# An antibody Fv against a branched-chain alpha-keto acid dehydrogenase E2 subunit

The starting design was an antibody Fv whose heavy chain (HC) and light chain (LC) sat across strands and loops of branched-chain alpha-keto acid dehydrogenase subunit E2 from Thalassoglobus.

Target: MTQDPFSEEIQQVTVPDLGTENRPVSLVNWLVSPDAKVIAGERIAELLVDSTLFHLESEHNGRLKKYLVPSGVEVQTGDFIAEIEVEKAEEY

Starting design: VH: EVQLVESGGGLVQPGGSLRLSCAASGFTFSSYDMTWVRQAPGKGLEWVSYILSYRGYTYYADSVKGRFTISRDNSKNTLYLQMNSLRAEDTAVYYCARGSPEGYSFFMDVWGQGTLVTVSS VL: DIQMTQSPSSLSASVGDRVTITCQASQDVKNALNWYQQKPGKAPKLLIYDISSLHTGVPSRFSGSGSGTDFTFTISSLQPEDIATYYCQQTFDVPFTFGQGTKVEIK

Folding the sequences together gives this model.
């Protein structure tokens, strides 16, 4: 098996459309540390709209590179809030 | 050389207003978050406000929310703090500081020398 | 709000001593923990960011360690120019909060 060691892709994590009609979204917690490995489907943040808590999940296997915003702040749908370095799948 | 120079401090009565300025030089101002931190005489540091380079989003300490407004003019390389409804407890040296885009989190890597605000009758 | 508690509030040590300052957060701050030095009458100066990363130009006798809620700042061999107040700061959650400071003096 081989993996291209120079192949990397930075993907921006955005606040998803939570069906809130542009009501403010509170980013209330980051669940993983910067520079941590993540897998697709892993919960990485908690978002609050009114009294409803949503778990934001990673769409990729990879590594959370950094937060672009701190927790304890309001954000809007579509805002960039983190960066993930996407890991290529191993080939057989 | 990266520099930040605050101005606009002075003596003001309670309920009054002041506008602080912070002139920036030696770096691409529009690319950096900026912040205000204050220090009351003989006391520790207190974060006041933060403005992101991203979309100009602003955050405030609870003690100043609704009274203070942080803003920036990227064409003039200048950060501002509009302070309204001033109280005696706002008496402090006010520092502007540059947020750094490097690392995993936020930090304040360049500081001005501060400007004194005294709120007294 | 995340409270940051430094210990001790002050200390005196001799030139060449190892100095240790602790900082405890009321909640997990991940790696968003910074250390600043402030000399009397001067602006603060960033020493360490993200727990343990030395800022450019900072002498290697300064170091930081820790995780989660418990953090340590160390001066491996105290020098006369290190007389200052040292502050920790978390930047994980708004409002960004500082510790109360630790004043370091030479005996």
């Amino acid at each position: 098996m081989t993996q291209d060691p120079f192949s990397e892709e930075i993907q921006q994590v955005t606040v998803p459309d939570l069906g809130t009609e542009n009501r403010p979204v509170s980013l209330v917690n980051w669940l993983v540390s910067p520079d941590a490995k993540v897998i697709a489907g892993e919960r990485i943040a908690e978002l609050l709209v009114d009294s409803t808590l949503f778990h934001l999940e990673s769409e990729h296997n990879g590594r959370l590179k950094k937060y672009l915003v701190p927790s304890g702040v309001e954000v809007q749908t579509g805002d960039f809030i983190a960066e993930i370095e996407v890991e290529k799948a191993e080939e057989y | 050389e990266v520099q930040l120079v605050e101005s606009g401090g002075g003596l003001v009565q309670p309920g009054g207003s002041l506008r602080l300025s912070c002139a920036a030089s030696g770096f691409t101002f529009s690319s950096y978050d900026m912040t205000w931190v204050r220090q009351a005489p003989g006391k520790g540091l207190e974060w006041v406000s933060y403005i992101l380079s991203y979309r100009g989003y602003t955050y405030y300490a609870d003690s100043v929310k609704g009274r203070f407004t942080i803003s920036r003019d990227n064409s003039k390389n200048t950060l501002y703090l509009q302070m309204n409804s001033l109280r005696a407890e706002d008496t402090a040296v006010y520092y502007c500081a540059r947020g750094s885009p490097e690392g995993y989190s936020f930090f304040m890597d360049v500081w001005g020398q501060g400007t004194l605000v005294t709120v007294s009758s | 709000d995340i409270q940051m508690t430094q210990s001790p509030s002050s200390l005196s040590a001799s030139v060449g001593d190892r100095v240790t300052i602790t900082c405890q957060a009321s909640q997990d701050v991940k790696n968003a923990l910074n250390w600043y030095q402030q000399k009397p009458g001067k602006a603060p100066k960033l020493l360490i960011y993200d727990i343990s990363s030395l800022h450019t130009g900072v002498p290697s006798r300064f170091s930081g360690s820790g995780s989660g809620t418990d953090f340590t700042f160390t001066i491996s061999s105290l020098q006369p120019e290190d007389i200052a107040t040292y502050y920790c700061q978390q930047t994980f959650d708004v409002p960004f909060t500082f510790g109360q400071g630790t004043k370091v003096e030479i005996k």

All structures and outcomes here were computed, so they are plausible but untested. Numbering is sequential along each chain, and residues without an HC or LC label belong to the target.

At the centre, HC F106, LC V94 and LC F96 surrounded P70, while LC F92 and LC V94 made backbone hydrogen bonds with S71. On one flank, HC Y54, HC R55 and HC Y57 gathered around D79. On the other, HC Y104 met P34 and D35.

## LC A to M at position 32, L to F at 33, D to I at 93

Of the original residues, only LC D93 made steady contact, hydrogen bonding to S71 and the G72 backbone. The substitutions were predicted to be neutral. LC M32 reached P34 and Y67, LC I93 rested on S71, and LC F33 stayed clear. New packing may have offset the lost bonds.

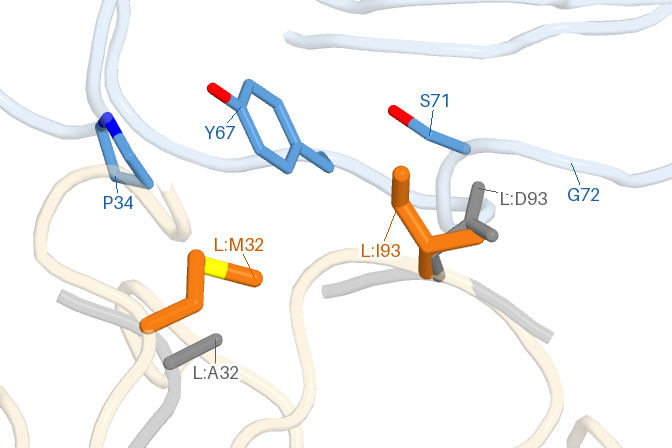
LC D to I at position 93 and A to M at 32, with old side chains gray, new ones orange, and target P34, Y67 and S71 blue. These views use one predicted model apiece and draw its polar contacts as dashes; a bond that most other predictions lack is treated as absent in the text.

## LC K to T at position 30, F to T at 92, D to T at 93, V to Q at 94

LC K30 had touched S33, and LC F92 had covered W30 and Y67, with LC positions 92 to 94 all bonding to S71. This design scored far below the start and could not be placed reliably. Disturbing the loop that held S71 was a plausible cause.

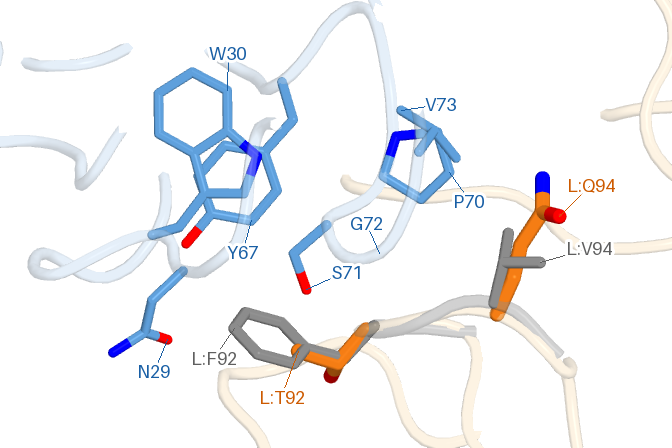
LC F to T at position 92 and V to Q at 94, overlaid on the earlier pose near W30, Y67 and S71.

## LC K to R at position 30, D to F at 93

The outgoing lysine had met S33, and the aspartate S71 and G72. The design scored about level with the start. LC R30 bonded to the W30 backbone and LC F93 leaned on S71, perhaps balancing hydrogen bonds lost to K66, S71 and G72.

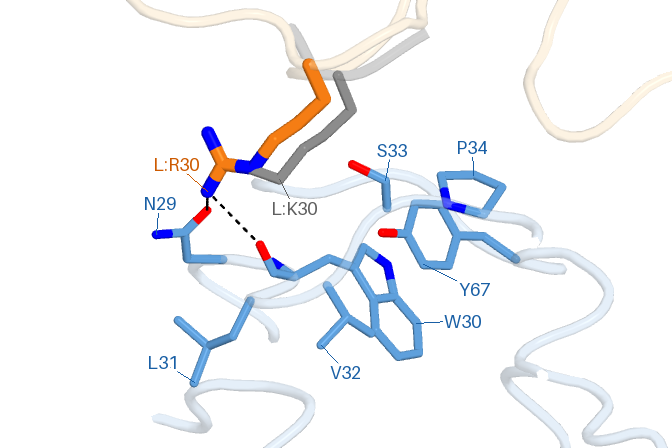
LC K to R at position 30, beside W30 and S33.

## HC R to L at position 55, F to L at 106; LC K to V at 30

HC R55 had formed a salt bridge with D79, HC F106 had covered L68, V69 and P70, and LC K30 had touched S33. The combination was predicted to impair binding severely. No dependable pose emerged, possibly because a charge pair and central packing were removed together.

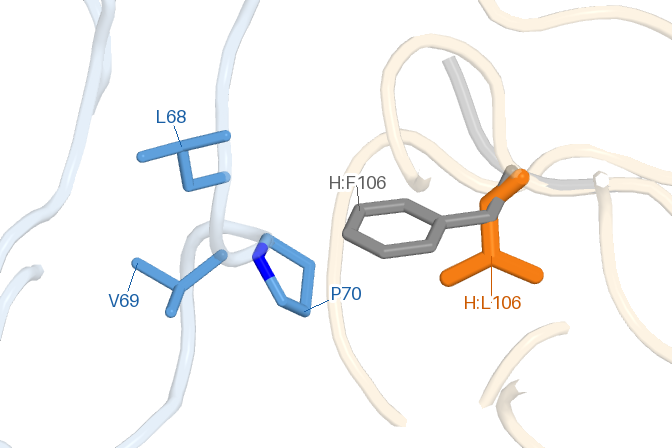
HC F to L at position 106, overlaid on the earlier pose near L68, V69 and P70.

## HC S to K at position 53; LC K to Y at 30, F to T at 96

HC S53 had lacked steady contact, whereas LC K30 met S33 and LC F96 met P70. The prediction was strongly deleterious, with the docking uncertain. Threonine was probably too short to replace the ring against P70.

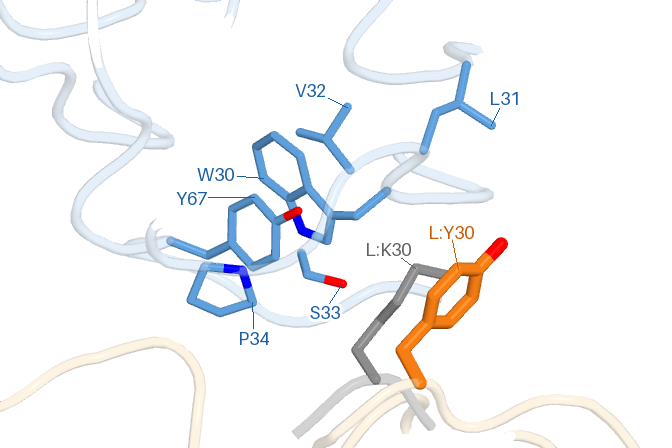
LC K to Y at position 30, near S33 and P34.

## HC Y to S at position 57; LC F to V at 92

HC Y57 had packed against and bonded to D79, and LC F92 had lain on W30 and Y67. The design scored below the start. HC S57 lost contact, while LC V92 kept only its bonds to S71, suggesting that backbone pairing could not replace aromatic packing.

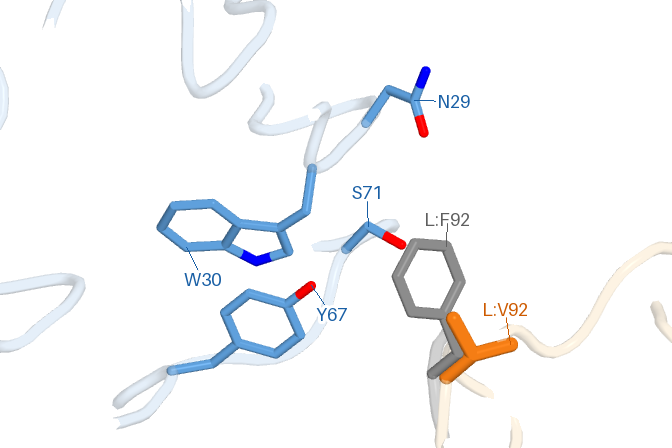
LC F to V at position 92, with W30, Y67 and S71.

## HC Y to F at position 54; LC D to E at 93

HC Y54 had touched D79 and F80, bonding to the latter's backbone, and LC D93 had bonded to S71 and G72. The pair was predicted to be neutral. HC F54 only grazed its neighbours and LC E93 rested on S71, so the original hydrogen bonds appeared dispensable.

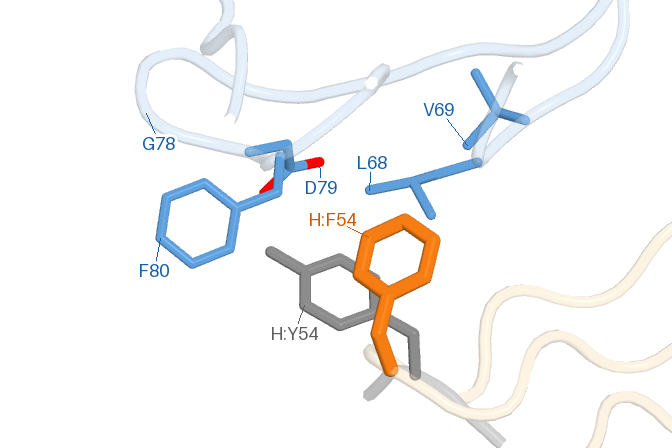
HC Y to F at position 54, beside D79 and F80.

## HC Y to R at position 54, F to L at 106

The tyrosine had met D79 and F80, and the phenylalanine had spanned L68 to P70. These substitutions were predicted to impair binding. HC R54 retained only F80, HC L106 retained only P70, and contacts with K66 and D35 were lost elsewhere. Leucine probably covered too little of the hydrophobic patch.

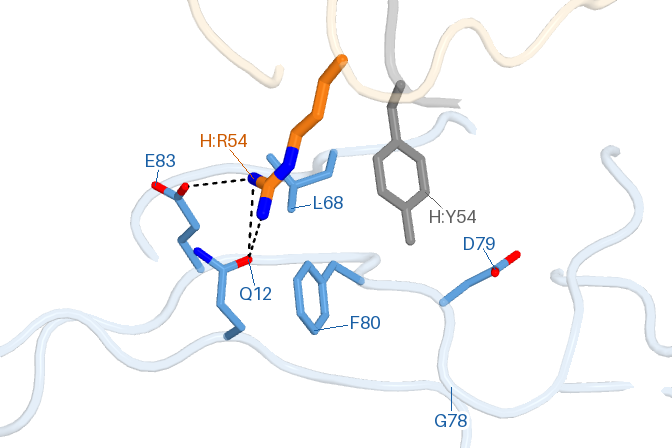
HC Y to R at position 54, beside D79 and F80.

## HC Y to L at position 59; LC K to E at 30, F to T at 92

HC Y59 had rested on V73, LC K30 on S33, and LC F92 on W30 and Y67. The design fell far below the start and had no trustworthy pose. Removing two rings may have cost too much buried surface.

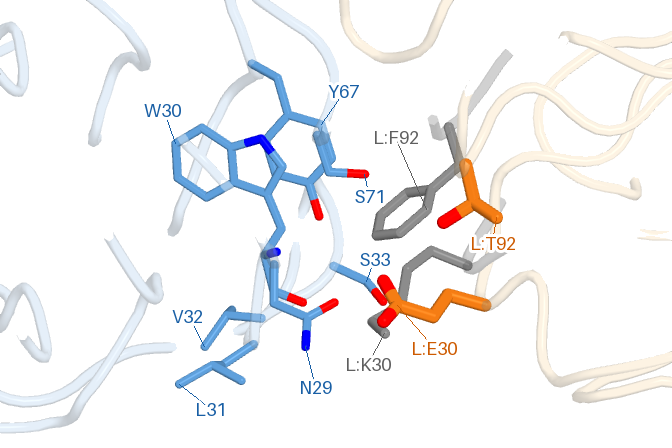
LC K to E at position 30 and F to T at 92, near W30, S33 and Y67.

## HC Y to R at position 104; LC F to T at 96

HC Y104 had contacted P34, D35 and K65, and LC F96 had contacted P70. The pair was predicted to be highly deleterious. Placement was unresolved, but polar replacements presumably suited the two nonpolar prolines poorly.

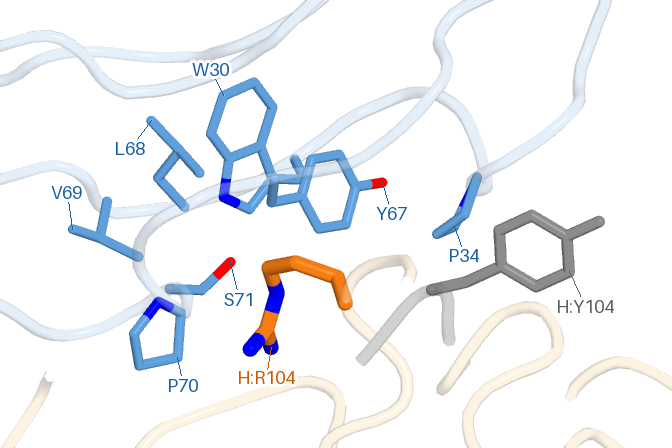
HC Y to R at position 104, with P34 and Y67.

## HC F to L at position 106; LC K to L at 30

HC F106 had covered L68 to P70, and LC K30 had touched S33. Predicted binding was greatly impaired, leaving no reliable pose. Every design containing HC L106 had scored below the start, which implicated the missing ring without isolating it.

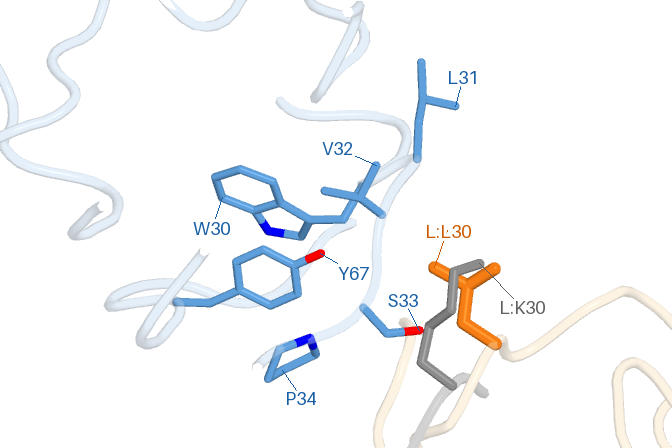
LC K to L at position 30, near L31 and S33.

## HC Y to W at position 57; LC A to L at 32, D to F at 93

HC Y57 had bonded to D79 and LC D93 to S71 and G72, while LC A32 lacked steady contact. This design scored above the start and became the best design so far. HC W57 lay against D79, LC L32 against Y67 and LC F93 against S71, and HC Y59 gained P70. Larger nonpolar surfaces may have outweighed the lost hydrogen bonds and some lost packing on the flanks.

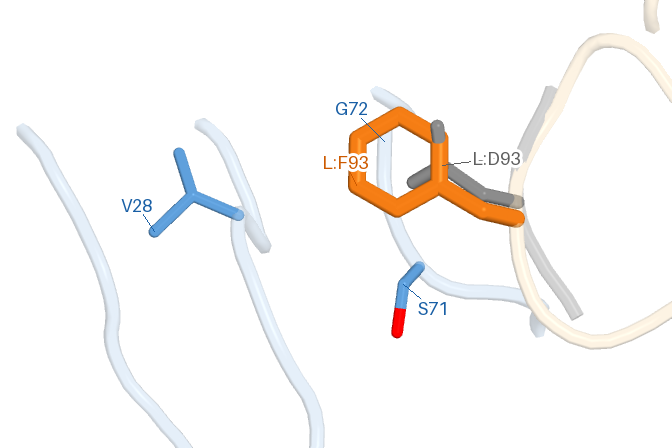
LC D to F at position 93, beside S71 and G72.

## HC Y to N at position 104, F to Q at 106; LC L to M at 32, F to W at 92

In the new background, HC Y104 had brushed K66 and Y67, HC F106 had covered V69 and P70, and both LC residues had met Y67. The substitutions were predicted to be strongly deleterious, and the pose was uncertain. Glutamine may have been too polar for the central patch, or tryptophan too bulky beside Y67.

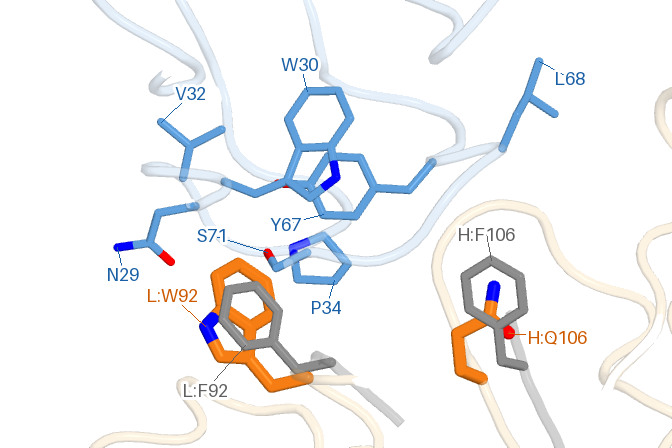
LC F to W at position 92 and HC F to Q at 106, near W30, Y67 and L68.

## LC L to F at position 32, F to S at 92, F to N at 93, V to H at 94

Together, the old residues had covered W30, Y67, P70, S71 and V73. The design scored far below the best design so far. It lacked a credible pose, perhaps because three consecutive nonpolar side chains had become polar.

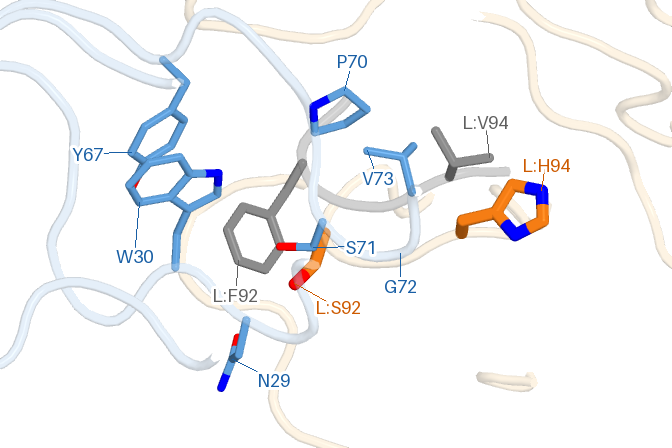
LC F to S at position 92 and V to H at 94, near W30, P70 and V73.

## HC Y to G at position 59, G to I at 103; LC K to F at 30

HC Y59 had covered P70 and V73, the HC G103 backbone had bonded to K66, and LC K30 had touched L31 and S33. The changes were predicted to impair binding sharply. HC I103 reached K66 and L68, and LC F30 added V32, but HC G59 lost contact and both LC L32 and LC F92 left Y67. Gains at the edges apparently could not repay central losses.

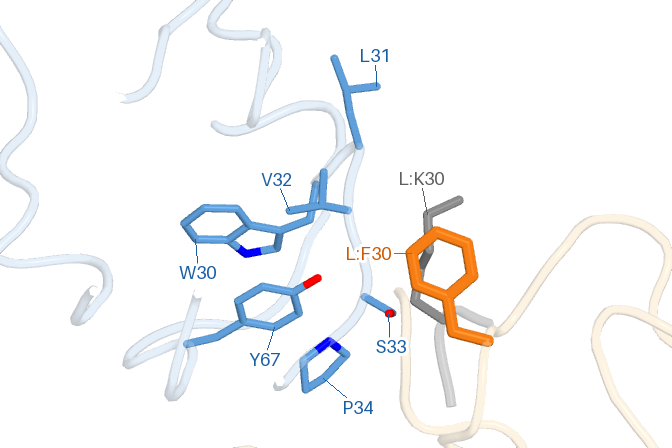
LC K to F at position 30, with L31, V32 and S33.

## HC L to Q at position 52; LC S to K at 53

HC L52 had only skimmed L68, and LC S53 had no steady partner. The pair was predicted to be beneficial and was carried forward. HC Q52 hydrogen bonded to the L68 backbone, which leucine's side chain could not do, and LC K53 just reached acidic D35. Either the bond or charge attraction could have helped.

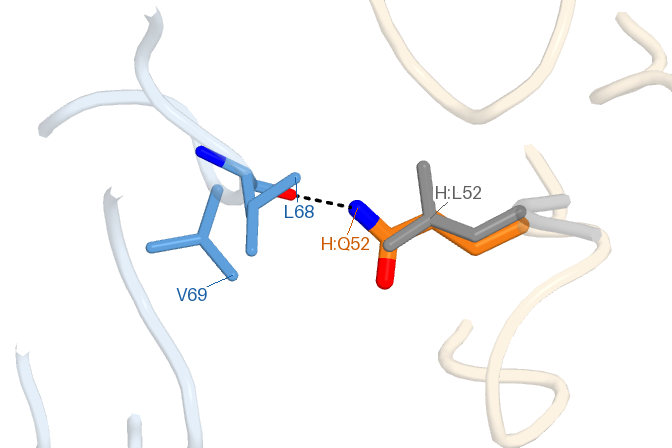
HC L to Q at position 52, beside L68 and V69.

## HC Y to L at position 54; LC F to L at 92, F to A at 93, V to M at 94

HC Y54 no longer made steady contact. LC F92 had covered W30, Y67 and S71, LC F93 had met S71 and G72, and LC V94 had met P70 and V73. The result scored far below the best design so far. Backbone bonds to S71 survived and LC M94 kept valine's partners, but LC L92 lost W30, LC A93 scarcely reached S71, and HC Y59 left P70. Thinner packing was the likely cost.

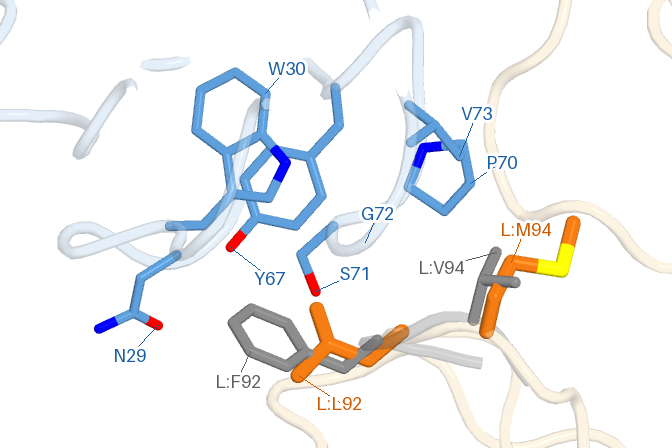
LC F to L at position 92 and V to M at 94, near W30, P70 and S71.

## HC S to D at position 31, F to G at 107; LC V to I at 29, F to E at 93

Only LC F93 had steadily touched the target, at S71 and G72. The set was predicted to improve binding and was kept. LC E93 rested on S71, and the other three remained out of contact. HC W57 shifted from V69 and D79 to E74, HC Y59 bonded to the E74 backbone, HC Y54 regained D79, and HC Q52 lost its bond to L68. The interface may have resettled, but the contacts did not reveal which substitution was responsible.

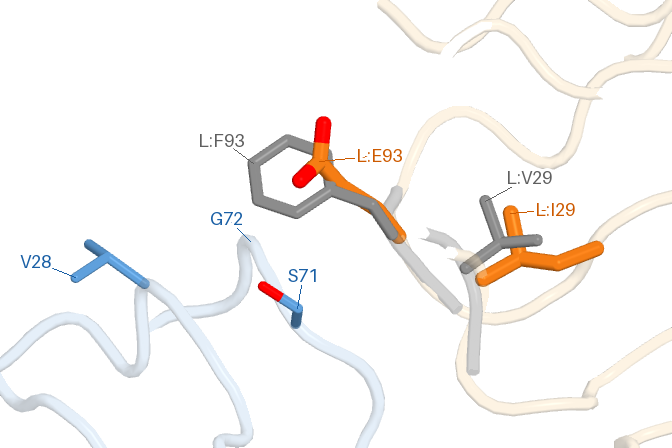
LC F to E at position 93 and V to I at 29, with S71 and G72.

## What the target wants from a binder

The best design overall scored far above the start. It carried D31, Q52, W57 and G107 in HC, and I29, L32, K53 and E93 in LC.

Final design: VH: EVQLVESGGGLVQPGGSLRLSCAASGFTFSDYDMTWVRQAPGKGLEWVSYIQSYRGWTYYADSVKGRFTISRDNSKNTLYLQMNSLRAEDTAVYYCARGSPEGYSFGMDVWGQGTLVTVSS VL: DIQMTQSPSSLSASVGDRVTITCQASQDIKNLLNWYQQKPGKAPKLLIYDISKLHTGVPSRFSGSGSGTDFTFTISSLQPEDIATYYCQQTFEVPFTFGQGTKVEIK

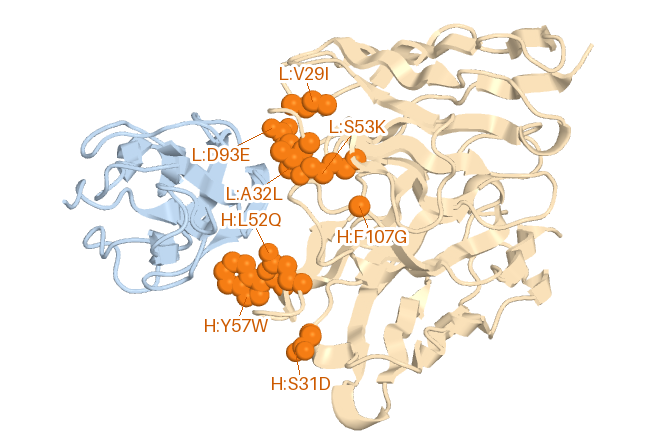
The final complex, with the target pale blue, the binder pale orange and side chains differing from the start as orange spheres.

Because substitutions always came in groups, preferences at single positions remained inferences. The predictions favored an aromatic core: phenylalanine at HC 106 over L68 to P70, at LC 96 against P70, and at LC 92 against W30 and Y67, with LC F92 and LC V94 pairing with the S71 backbone. Around it, they favored tyrosines at HC 59 and HC 104, arginine at HC 55 opposite D79, a large ring at HC 57, and leucine at LC 32 beside Y67.

LC 93 was more permissive, accepting acidic or large nonpolar residues, while LC 30 fared best as lysine or arginine. Above all, the predictions favored leaving the core rings intact and avoiding smaller or polar replacements, even where backbone hydrogen bonds survived.